# Varying an antibody against YfiB, one side chain at a time

The surface this antibody covers is a patchwork of loops and helices on the OmpA-like domain of YfiB, an outer-membrane lipoprotein from Pseudomonas aeruginosa. Exposed leucines and tyrosines offer places to pack against, while asparagines, aspartates and a generous supply of arginines make the surroundings polar.

The target sequence is: EGWEFGMSSKVLFGNNLDRLNPDSRNTLTKIARALLAVDIDKVRLEGHTDNYGDEGYNQKLSERRAESVAAVFREAGMPAANIEVRGLGMSKPVADNKTRAGRSENRRVAIIVPAE

The binder is an antibody Fv with a heavy and a light chain, and it starts as: VH: EVQLVESGAEVKKPGSSVKVSCKASGGSFSLYSLSWVRQAPGQGLEWMGRIVPVFDDIRYAQKFQGRVTITADESTSTAYMELSSLRSEDTAVYYCARDGLVDDQFYPDYWGQGTTVTVSS VL: QSALTQPASVSGSLGQSVTISCTGTSSDFGDDDEVSWYQQHPGKAPNLMIYDTKRPSGVSNRFSGSKSGNTASLTISGLQAEDEADYYCSSLGINNVTVFGGGTKLTVL

Structure prediction before any mutation:
């Protein structure tokens, strides 16, 4: 279904809810510019959590985190209409939620370049 | 160097309500998660609820559901806790605390000085 | 049971080490769930001593935290008179509800 790249929420936000740290903001700007340089101006950004805590809260957190990444992509020049933001909360794990390492993998923002 | 300053002590009659304020300064105010914790005389700490103002997400301990209302005003960096239908057993020190995060899990890390609420006839 | 269980009191002599336990059920925390510890002197607000086995800046290295299974431990080495206080453990419960232990009174002899 196209290209997918996941970024750890710890790398992106550190100990913040939805505020990007400066280094990750710079990296995301470079990613957006690289995509634009090869005429890729459409992405889907998906926020994900582990399964700890309330499902409704995790839905809100994941959506806000994906929106923070989207803001950087917009600032880099990607058209707002071409950026789809989804919060998926804990519904799409990629690793075992029973381990700390697996939960860390599940706490992420995915950058998806859809197939045409 | 987050600082939390709570409103002053209050004496209340049974059946009334109390509203305690907690003003935060230092750090990024709009990103704070704030908990309310009370402590009756000679007793332990009792978590009452949490607000995450930027998400307008509010959680209450089951014991206080229906009697507690937690709100925040982001423009003044102030959170409020209102406890209604007061009884003598609500006599306690009421703390606000800023929550830190580790692996997206909350823990109170900076505490206000506490607000003594006394409920007596 | 979702409550965290602590001994009501512990005591130790100046210069000794003491350990305060905090036991939950598997639904409260597992082997790698986060536990925080607070010190409270009479008339004062609680003060964070340990979070997820780490010390905040400014907390003496005489305080250390560990966790094994459903039991977390706060160890205070080289006891000093000012360590006499109440100590509470805490973890995040189901649905983002914070849970405190019942507290432990430390007496320094």
């Amino acid at each position: 279904e196209g290209w997918e790249f996941g970024m750890s929420s710890k790398v992106l936000f550190g100990n913040n809810l939805d505020r990007l740290n400066p280094d990750s903001r710079n990296t995301l700007t470079k990613i957006a510019r690289a995509l634009l340089a090869v005429d890729i101006d459409k992405v889907r950004l998906e926020g994900h959590t582990d399964n700890y805590g309330d499902e409704g809260y995790n839905q809100k957190l994941s959506e806000r985190r994906a929106e923070s990444v989207a803001a950087v992509f917009r600032e880099a020049g990607m058209p707002a209409a071409n950026i789809e933001v989804r919060g998926l909360g804990m519904s799409k794990p990629v690793a075992d939620n029973k381990t700390r390492a697996g939960r860390s993998e599940n706490r992420r923002v995915a950058i998806i370049v859809p197939a045409e | 160097e987050v600082q939390l300053v709570e409103s002053g002590a209050e004496v209340k009659k049974p059946g009334s309500s109390v509203k305690v304020s907690c003003k935060a300064s230092g750090g990024s105010f709009s990103l704070y998660s704030l908990s309310w914790v009370r402590q009756a005389p000679g007793q332990g700490l009792e978590w009452m609820g949490r607000i995450v103002p930027v998400f307008d997400d509010i959680r209450y301990a089951q014991k206080f559901q229906g009697r507690v209302t937690i709100t925040a005003d982001e423009s003044t960096s102030t959170a409020y806790m209102e406890l209604s239908s007061l009884r003598s057993e609500d006599t306690a020190v009421y703390y606000c605390a800023r929550d830190g995060l580790v692996d997206d899990q909350f823990y109170p890390d900076y505490w206000g000085q506490g607000t003594t609420v006394t409920v007596s006839s | 049971q979702s409550a965290l269980t602590q001994p009501a009191s512990v005591s130790g002599s100046l210069g000794q080490s003491v350990t305060i336990s905090c036991t939950g059920t598997s639904s409260d925390f597992g082997d790698d769930d986060e536990v925080s510890w607070y010190q409270q002197h009479p008339g004062k607000a609680p003060n964070l001593m340990i979070y997820d086995t780490k010390r905040p800046s400014g907390v003496s290295n005489r305080f250390s935290g560990s966790k094994s299974g459903n039991t977390a431990s706060l160890t205070i080495s080289g006891l000093q008179a000012e360590d006499e206080a109440d100590y509470y453990c805490s973890s995040l419960g189901i649905n983002n509800v914070t849970v405190f232990g019942g507290g432990t009174k430390l007496t320094v002899l």

All structures and binding effects here are computed, not measured. Numbering runs sequentially along each chain and follows no antibody scheme. Binder residues are labelled heavy or light, and unlabelled residues belong to YfiB. Each variant adds one mutation to the current lead, the best design so far, which at first is the starting design.

## Heavy Gln105→Asp

Heavy Gln105 sits in CDR-H3 and rests against the target's Tyr52. The model suggests that aspartate here leaves affinity far lower than before, so the starting design stays.

The variant has no reliable bound arrangement from which to read contacts. A shorter, charged side chain may be a poor partner for the tyrosine ring, especially right after two other aspartates in the loop.

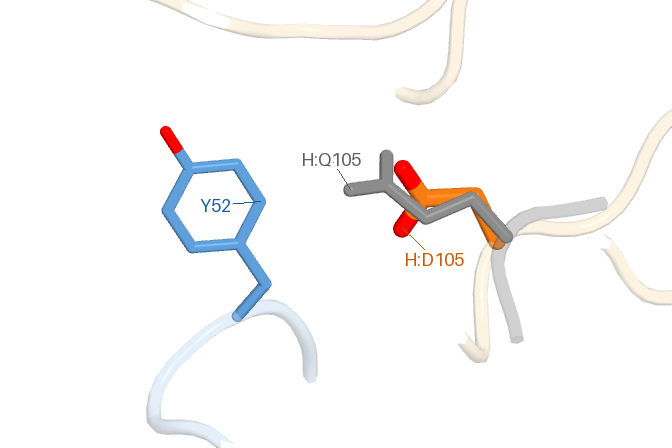
Heavy Gln105→Asp beside Tyr52, with the old side chain in gray, the new one in orange and the target in blue. Here and below, any dashes link polar atoms that lie close in one sampled model; the text counts only contacts that most of the models share.

## Light Asn95→Tyr

Light Asn95, in CDR-L3, has no consistent contact with YfiB. Set against the current lead, the tyrosine variant is predicted to be roughly equivalent, and it is not kept.

The ring lies against Asp54, and CDR-H2 picks up contacts with Tyr57 and Lys60. Touching more of the target does not automatically improve a design.

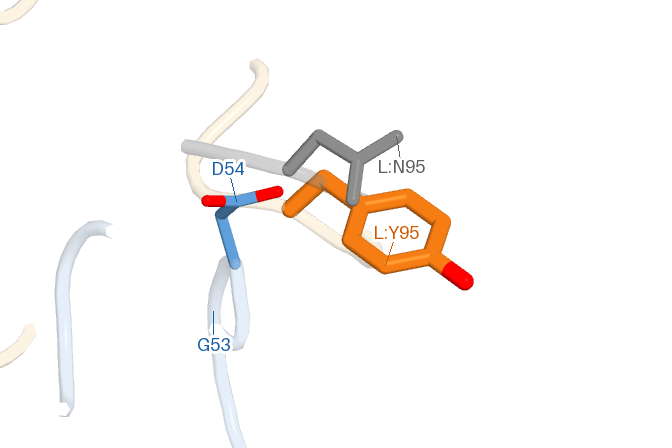
Light Asn95→Tyr with the target's Gly53 and Asp54.

## Heavy Phe55→Tyr

Heavy Phe55, in CDR-H2, nestles among Leu17, Tyr57, Leu61 and Arg64. With tyrosine in its place, the binder is predicted to hold the target less tightly, so phenylalanine stays.

The tyrosine hydrogen-bonds to Asp18 and touches Lys60, but it leaves Leu17. A likely reading is that this largely nonpolar patch accommodates a hydroxyl poorly, and the new bond does not repay the disturbed packing.

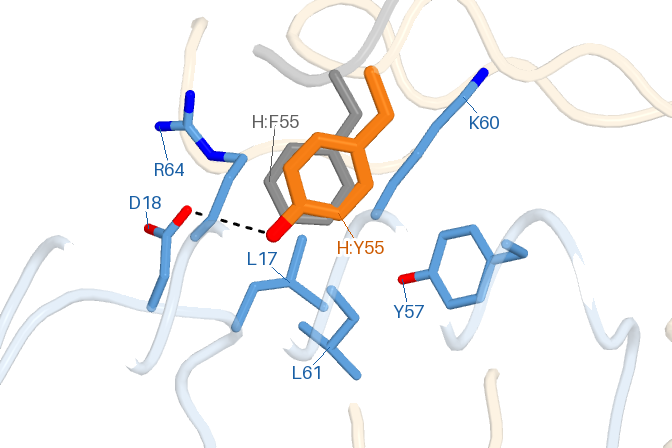
Heavy Phe55→Tyr among the target's Leu17, Asp18, Tyr57, Lys60, Leu61 and Arg64.

## Heavy Leu101→Val

Heavy Leu101, in CDR-H3, lies along the target loop of Asn15, Asn16 and Leu17. Once it becomes valine, the modelled interaction is severely undermined, and the mutation is dropped.

No trustworthy complex emerges. Valine is also nonpolar, but it is shorter and branches nearer the backbone, so it probably cannot cover the same stretch of loop.

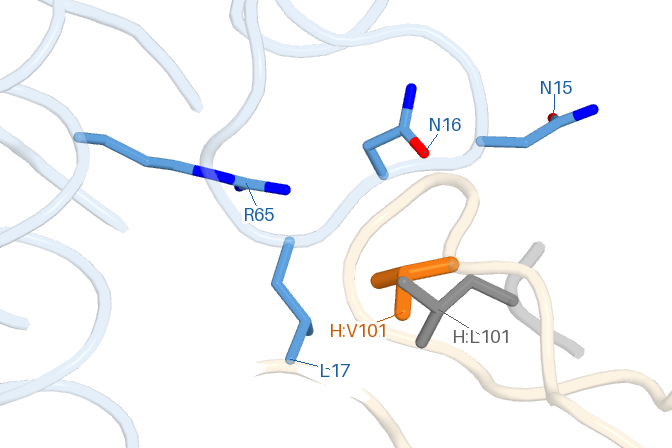
Heavy Leu101→Val with the target's Asn15, Asn16, Leu17 and Arg65.

## Heavy Asp103→Tyr

Heavy Asp103, also in CDR-H3, forms salt bridges with Arg100 and Arg107. The tyrosine variant is expected to bind far less tightly than the current lead and is set aside.

Its placement on the target is uncertain. The simplest inference is that a bulky neutral ring cannot replace a compact negative charge beside these arginines.

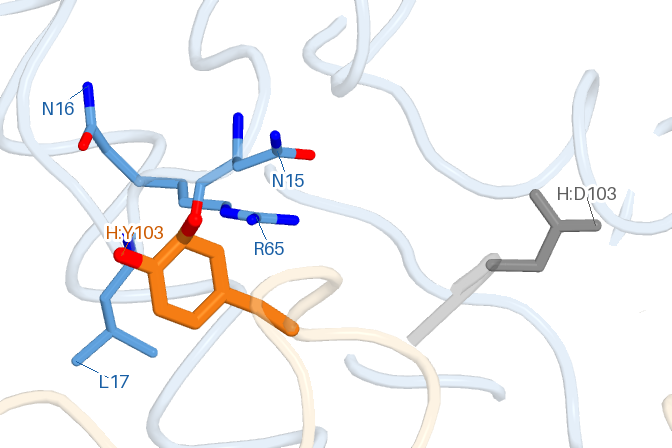
Heavy Asp103→Tyr, with the old binder laid onto the new pose, near the target's Asn15, Asn16, Leu17 and Arg65.

## Heavy Leu101→Arg

This variant puts arginine where heavy Leu101 meets Asn15, Asn16 and Leu17. According to the model, affinity ends up far lower than before, and leucine stays.

The binder again lacks a dependable position. Arginine has plenty of reach, so its charge or shape is probably what suits this spot poorly.

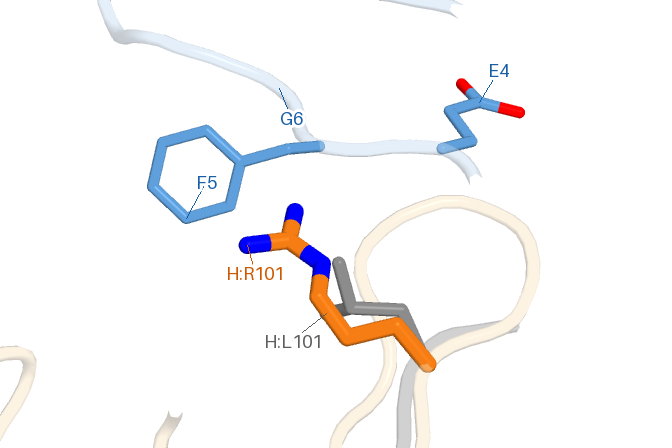
Heavy Leu101→Arg, with the old binder laid onto the new pose, near the target's Glu4, Phe5 and Gly6.

## Heavy Asp56→Trp

Heavy Asp56, in CDR-H2, only grazes Lys60. The computed comparison puts tryptophan about level with the current lead, which is retained.

The large ring finds no lasting partner, while contacts elsewhere come and go. This side chain probably points away from the interface.

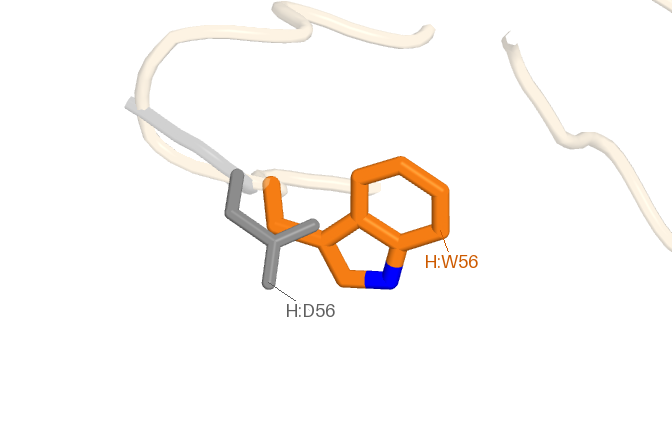
Heavy Asp56→Trp, with no target residue close enough to draw.

## Light Asn95→Glu

Here light Asn95, which has no regular partner on YfiB, gives way to a negative charge. With glutamate, the modelled binder appears to bind about as tightly, so the lead is unchanged.

The glutamate packs against Asp54 and hydrogen-bonds to its backbone, but this brings like charges together. Those effects may cancel.

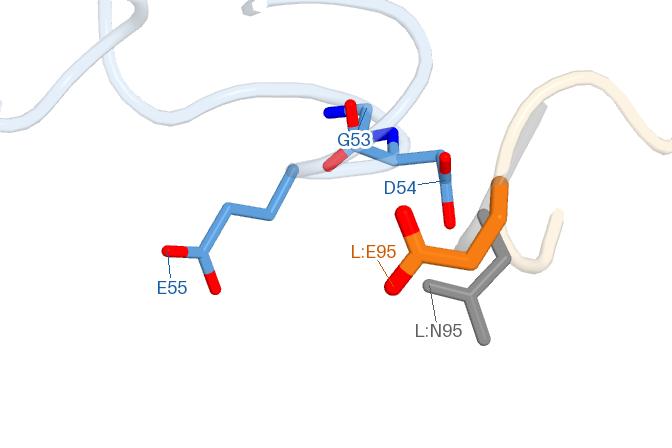
Light Asn95→Glu with the target's Gly53, Asp54 and Glu55.

## Heavy Leu31→Phe

Heavy Leu31, in CDR-H1, leans on Arg19. The phenylalanine variant is predicted to bind less tightly than the current lead and is not carried forward.

The ring leans on Arg19 too, so the direct contacts do not explain the drop. Extra nonpolar bulk may sit poorly beside this polar loop.

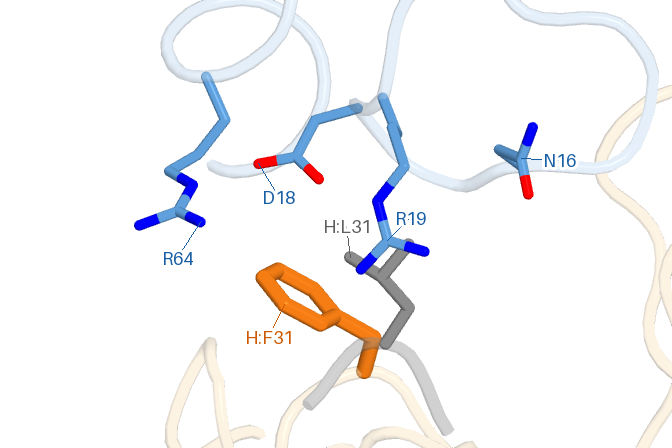
Heavy Leu31→Phe with the target's Asn16, Asp18, Arg19 and Arg64.

## Light Asn96→Leu

Light Asn96, in CDR-L3, touches Gly53. Once it becomes leucine, the predicted interaction is greatly strengthened, and this variant becomes the current lead.

Leucine keeps the Gly53 contact and also reaches Tyr52 and Tyr57, while nearby light Ile94 settles against Asn51. Glycine has no side chain, so it plausibly leaves a hollow by the tyrosine rings that a nonpolar group fills better than an amide does.

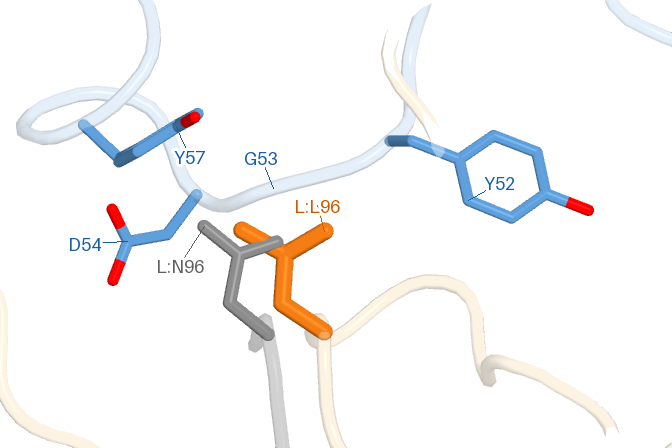
Light Asn96→Leu with the target's Tyr52, Gly53, Asp54 and Tyr57.

## Light Leu96→Tyr

The newly installed light Leu96, lying against Tyr52, Gly53 and Tyr57, now changes to tyrosine. The model suggests that this leaves affinity far lower, so leucine stays.

Tyrosine touches the same residues and adds hydrogen bonds to Asn58 and the Tyr52 backbone. Elsewhere, however, heavy Phe55 loses Leu17 and its backbone bond to Lys60. The larger side chain may fit only by shifting the whole binder.

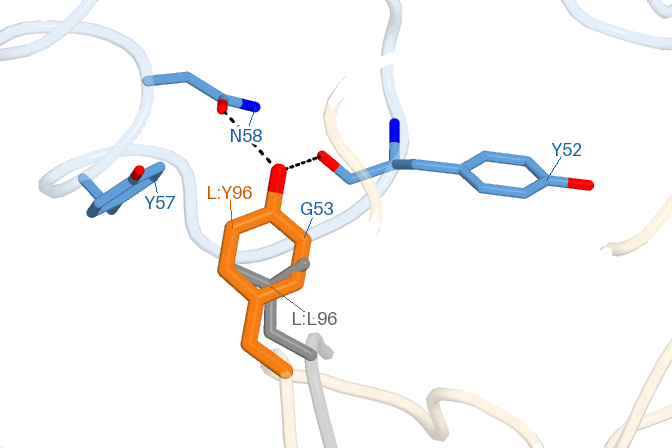
Light Leu96→Tyr with the target's Tyr52, Gly53, Tyr57 and Asn58.

## Heavy Leu31→Asn

Heavy Leu31, resting on Arg19, is exchanged for a polar residue of similar size. Against the current lead, asparagine is computed to be slightly better, and it joins light Leu96 in a new lead.

The asparagine only brushes Arg19 in this structure, and light Asp33 gains a backbone hydrogen bond to Arg100. Together with the phenylalanine result, the small gain hints that this position prefers modest size and polarity to greasy bulk.

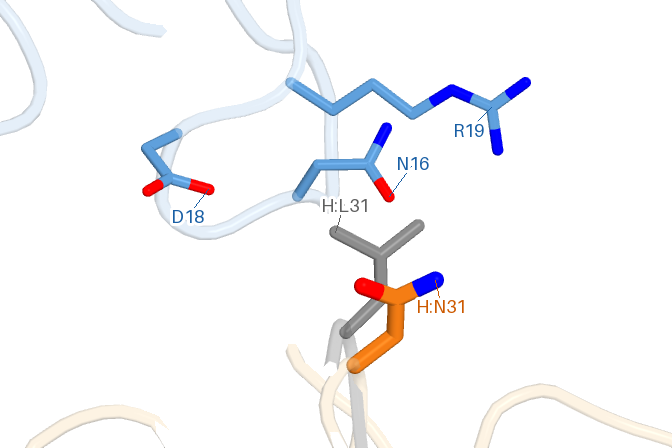
Heavy Leu31→Asn with the target's Asn16, Asp18 and Arg19.

## Light Asp32→Glu

Light Asp32, in CDR-L1, lies against Thr99 and Arg100 and makes a backbone hydrogen bond to Arg103. With glutamate, the binder is expected to hold on about as tightly, and aspartate is retained.

The longer side chain touches Lys98 and Thr99 and bonds to the Arg100 backbone. The link to Arg103 survives, which may be why the extra length matters little.

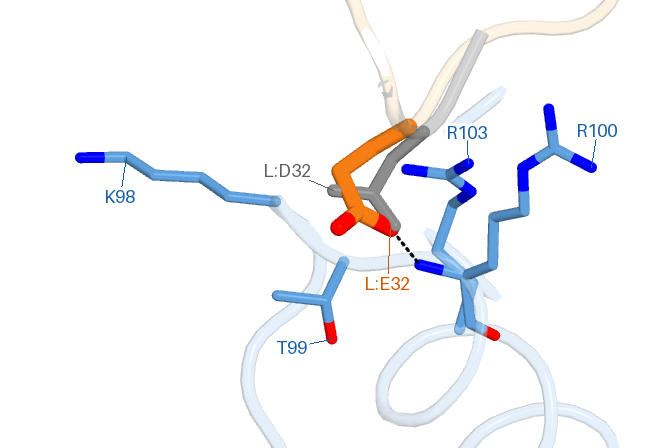
Light Asp32→Glu with the target's Lys98, Thr99, Arg100 and Arg103.

## Light Asp32→Gln

Glutamine removes the charge that light Asp32 holds near Thr99, Arg100 and Arg103. This variant is predicted to bind about as tightly as the current lead, which stays in place.

The residue switches to Tyr52, with packing and a backbone hydrogen bond, while heavy Asp103 picks up a salt bridge to Arg100. The charge at light position 32 seems dispensable, perhaps because other acidic residues can cover for it.

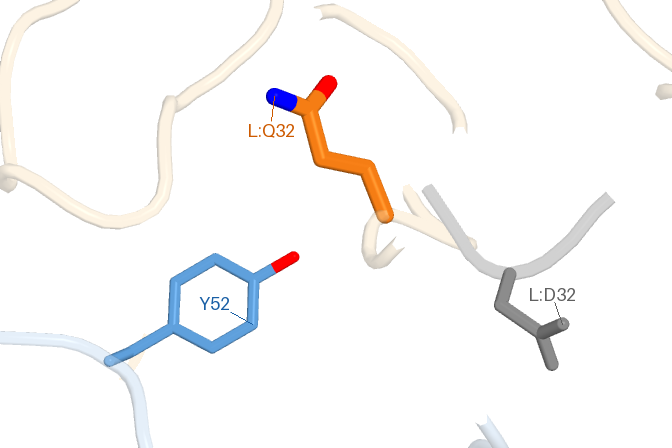
Light Asp32→Gln, with the old binder laid onto the new pose, beside the target's Tyr52.

## Heavy Phe55→Leu

In the current lead, heavy Phe55 contacts Leu17, Tyr57, Leu61 and Arg64, and its backbone bonds to Lys60. Once leucine replaces it, the computed interaction is strengthened, and the mutation is carried forward.

Leucine keeps all those partners and also packs against Lys60, while neighbouring heavy Val54 reaches Leu17. Leucine ranks above phenylalanine here, and phenylalanine above tyrosine, which suggests that a compact nonpolar side chain lets the loop sit more snugly.

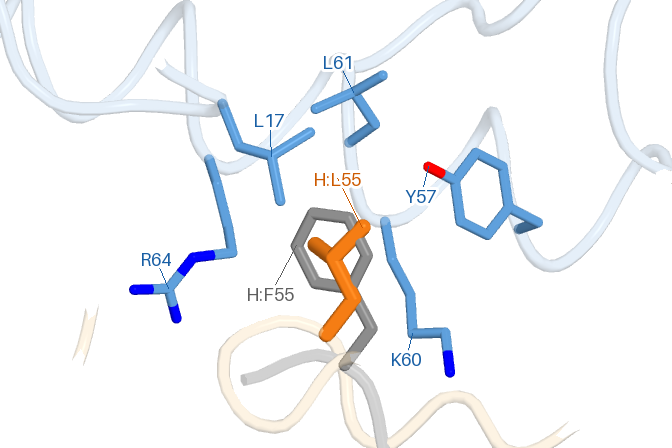
Heavy Phe55→Leu among the target's Leu17, Tyr57, Lys60, Leu61 and Arg64.

## Light Gly93→Leu

Light Gly93, in CDR-L3, makes only glancing contact with Tyr52. The model suggests that leucine leaves affinity about where it was, so glycine stays.

The added side chain hardly engages Tyr52 either. Light Leu92 gains contact with that ring, but heavy Leu55 loses Arg64, in what looks like an even trade.

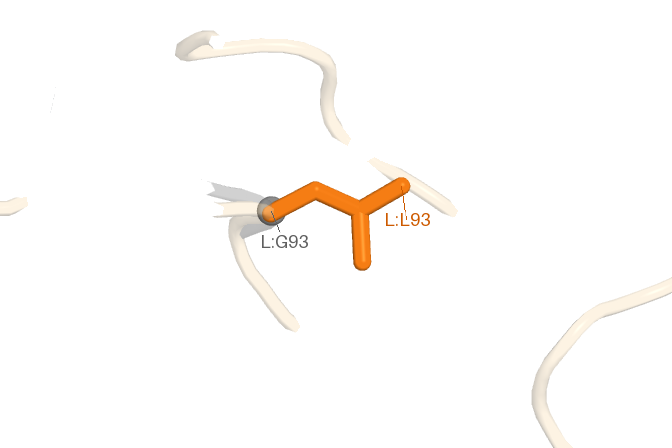
Light Gly93→Leu, with no target residue near enough to show.

## Light Glu34→Phe

Light Glu34, in CDR-L1, starts out salt-bridged to Arg100 but only skims it in the current lead. Compared with that lead, the phenylalanine variant is predicted to be about equivalent, and it is not adopted.

The ring also just skims Arg100. Removing the acid probably costs little because it is scarcely engaged at this stage.

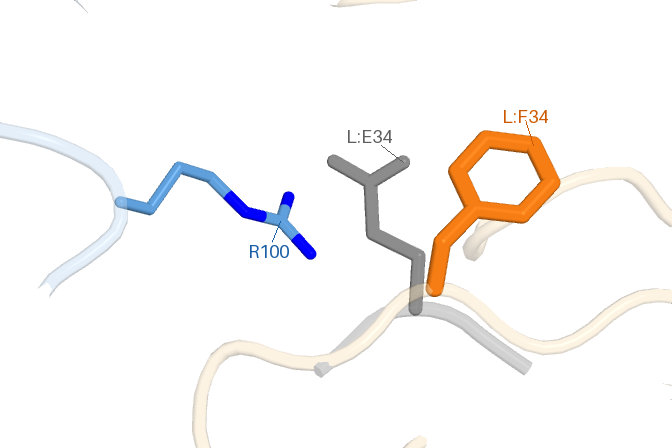
Light Glu34→Phe beside the target's Arg100.

## Heavy Arg59→Tyr

Heavy Arg59, in CDR-H2, forms a salt bridge with Asp54. With tyrosine there, the modelled binder appears to bind less tightly, so arginine is kept.

The ring gives up Asp54 and lies against Tyr57. Although heavy Asp57 gains a salt bridge to Lys60, the new contacts apparently do not make up for the original charge pair.

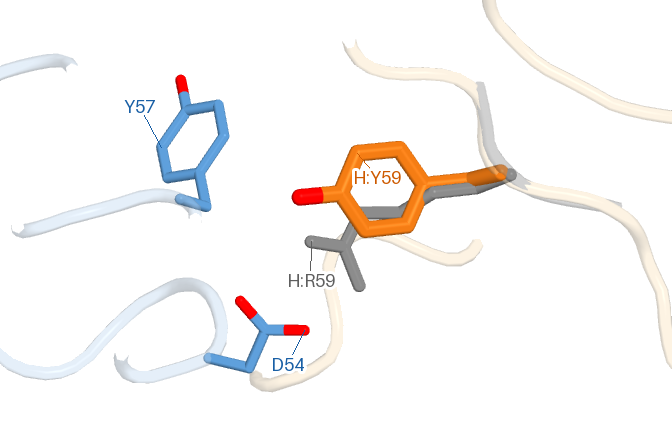
Heavy Arg59→Tyr with the target's Asp54 and Tyr57.

## Heavy Leu101→Val on the current lead

Heavy Leu101 still spans Asn15, Asn16 and Leu17, and valine is now tried in this changed background. The variant is expected to bind less tightly than the current lead, and leucine remains.

The penalty is milder than in the starting design, and this time the contacts can be read. Valine holds Leu17 but loses both asparagines, supporting the idea that it is too short. The improved interface elsewhere may be what keeps the binder seated.

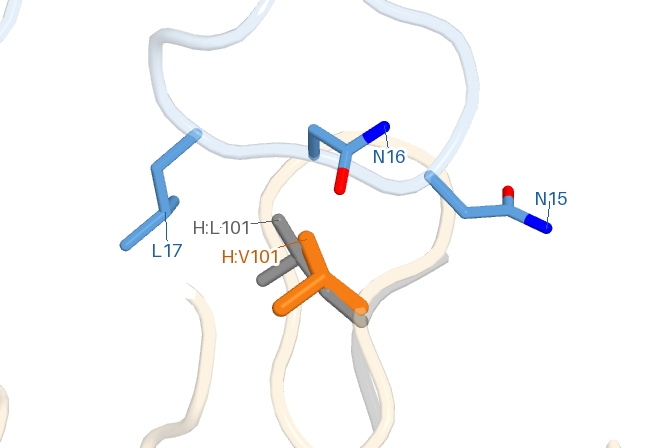
Heavy Leu101→Val with the target's Asn15, Asn16 and Leu17.

## The resulting design

The best design overall carries light Asn96→Leu + heavy Leu31→Asn + heavy Phe55→Leu. It is predicted to bind far better than the start, and its interface is modelled with confidence. In that structure, heavy Asn31 hydrogen-bonds to Arg19.

Its sequence is: VH: EVQLVESGAEVKKPGSSVKVSCKASGGSFSNYSLSWVRQAPGQGLEWMGRIVPVLDDIRYAQKFQGRVTITADESTSTAYMELSSLRSEDTAVYYCARDGLVDDQFYPDYWGQGTTVTVSS VL: QSALTQPASVSGSLGQSVTISCTGTSSDFGDDDEVSWYQQHPGKAPNLMIYDTKRPSGVSNRFSGSKSGNTASLTISGLQAEDEADYYCSSLGINLVTVFGGGTKLTVL

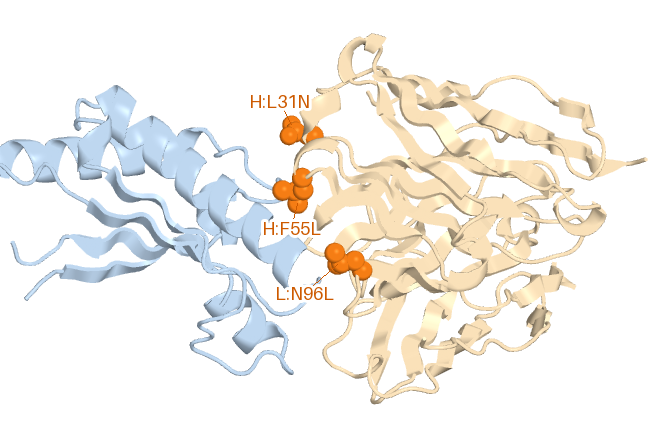
The whole complex, with YfiB in pale blue, the binder in pale orange and the side chains that differ from the start as orange spheres.

## What YfiB wants from a binder

The predictions favor leucine-sized nonpolar side chains at the main packing sites: light 96 against Tyr52, Gly53 and Tyr57; heavy 55 between Leu17 and the helix running from Tyr57 to Arg64; and heavy 101 along Asn15 to Leu17. Fit appears to matter more than bulk, since aromatic rings fare worse than leucine at the first two sites, and valine and arginine fare worse at the third.

Around that packing, the predictions favor matched polar partners: aspartate at heavy 103 for Arg107, arginine at heavy 59 for Asp54, glutamine at heavy 105 against Tyr52 and, more mildly, a small polar residue at heavy 31 near Arg19. Heavy Asp104 and light Asp52 also form salt bridges, with Arg65 and Arg100 respectively, though no variant tests them.

Heavy 56 and light 32, 34, 93 and 95 accept the substitutions tried without clear predicted gain. The changes to avoid are crowding or shortening the packing side chains, making heavy 105 an aspartate, and trading an engaged charge for a ring. An added hydrogen bond is no assurance of better predicted binding, particularly when it comes with lost packing on Leu17.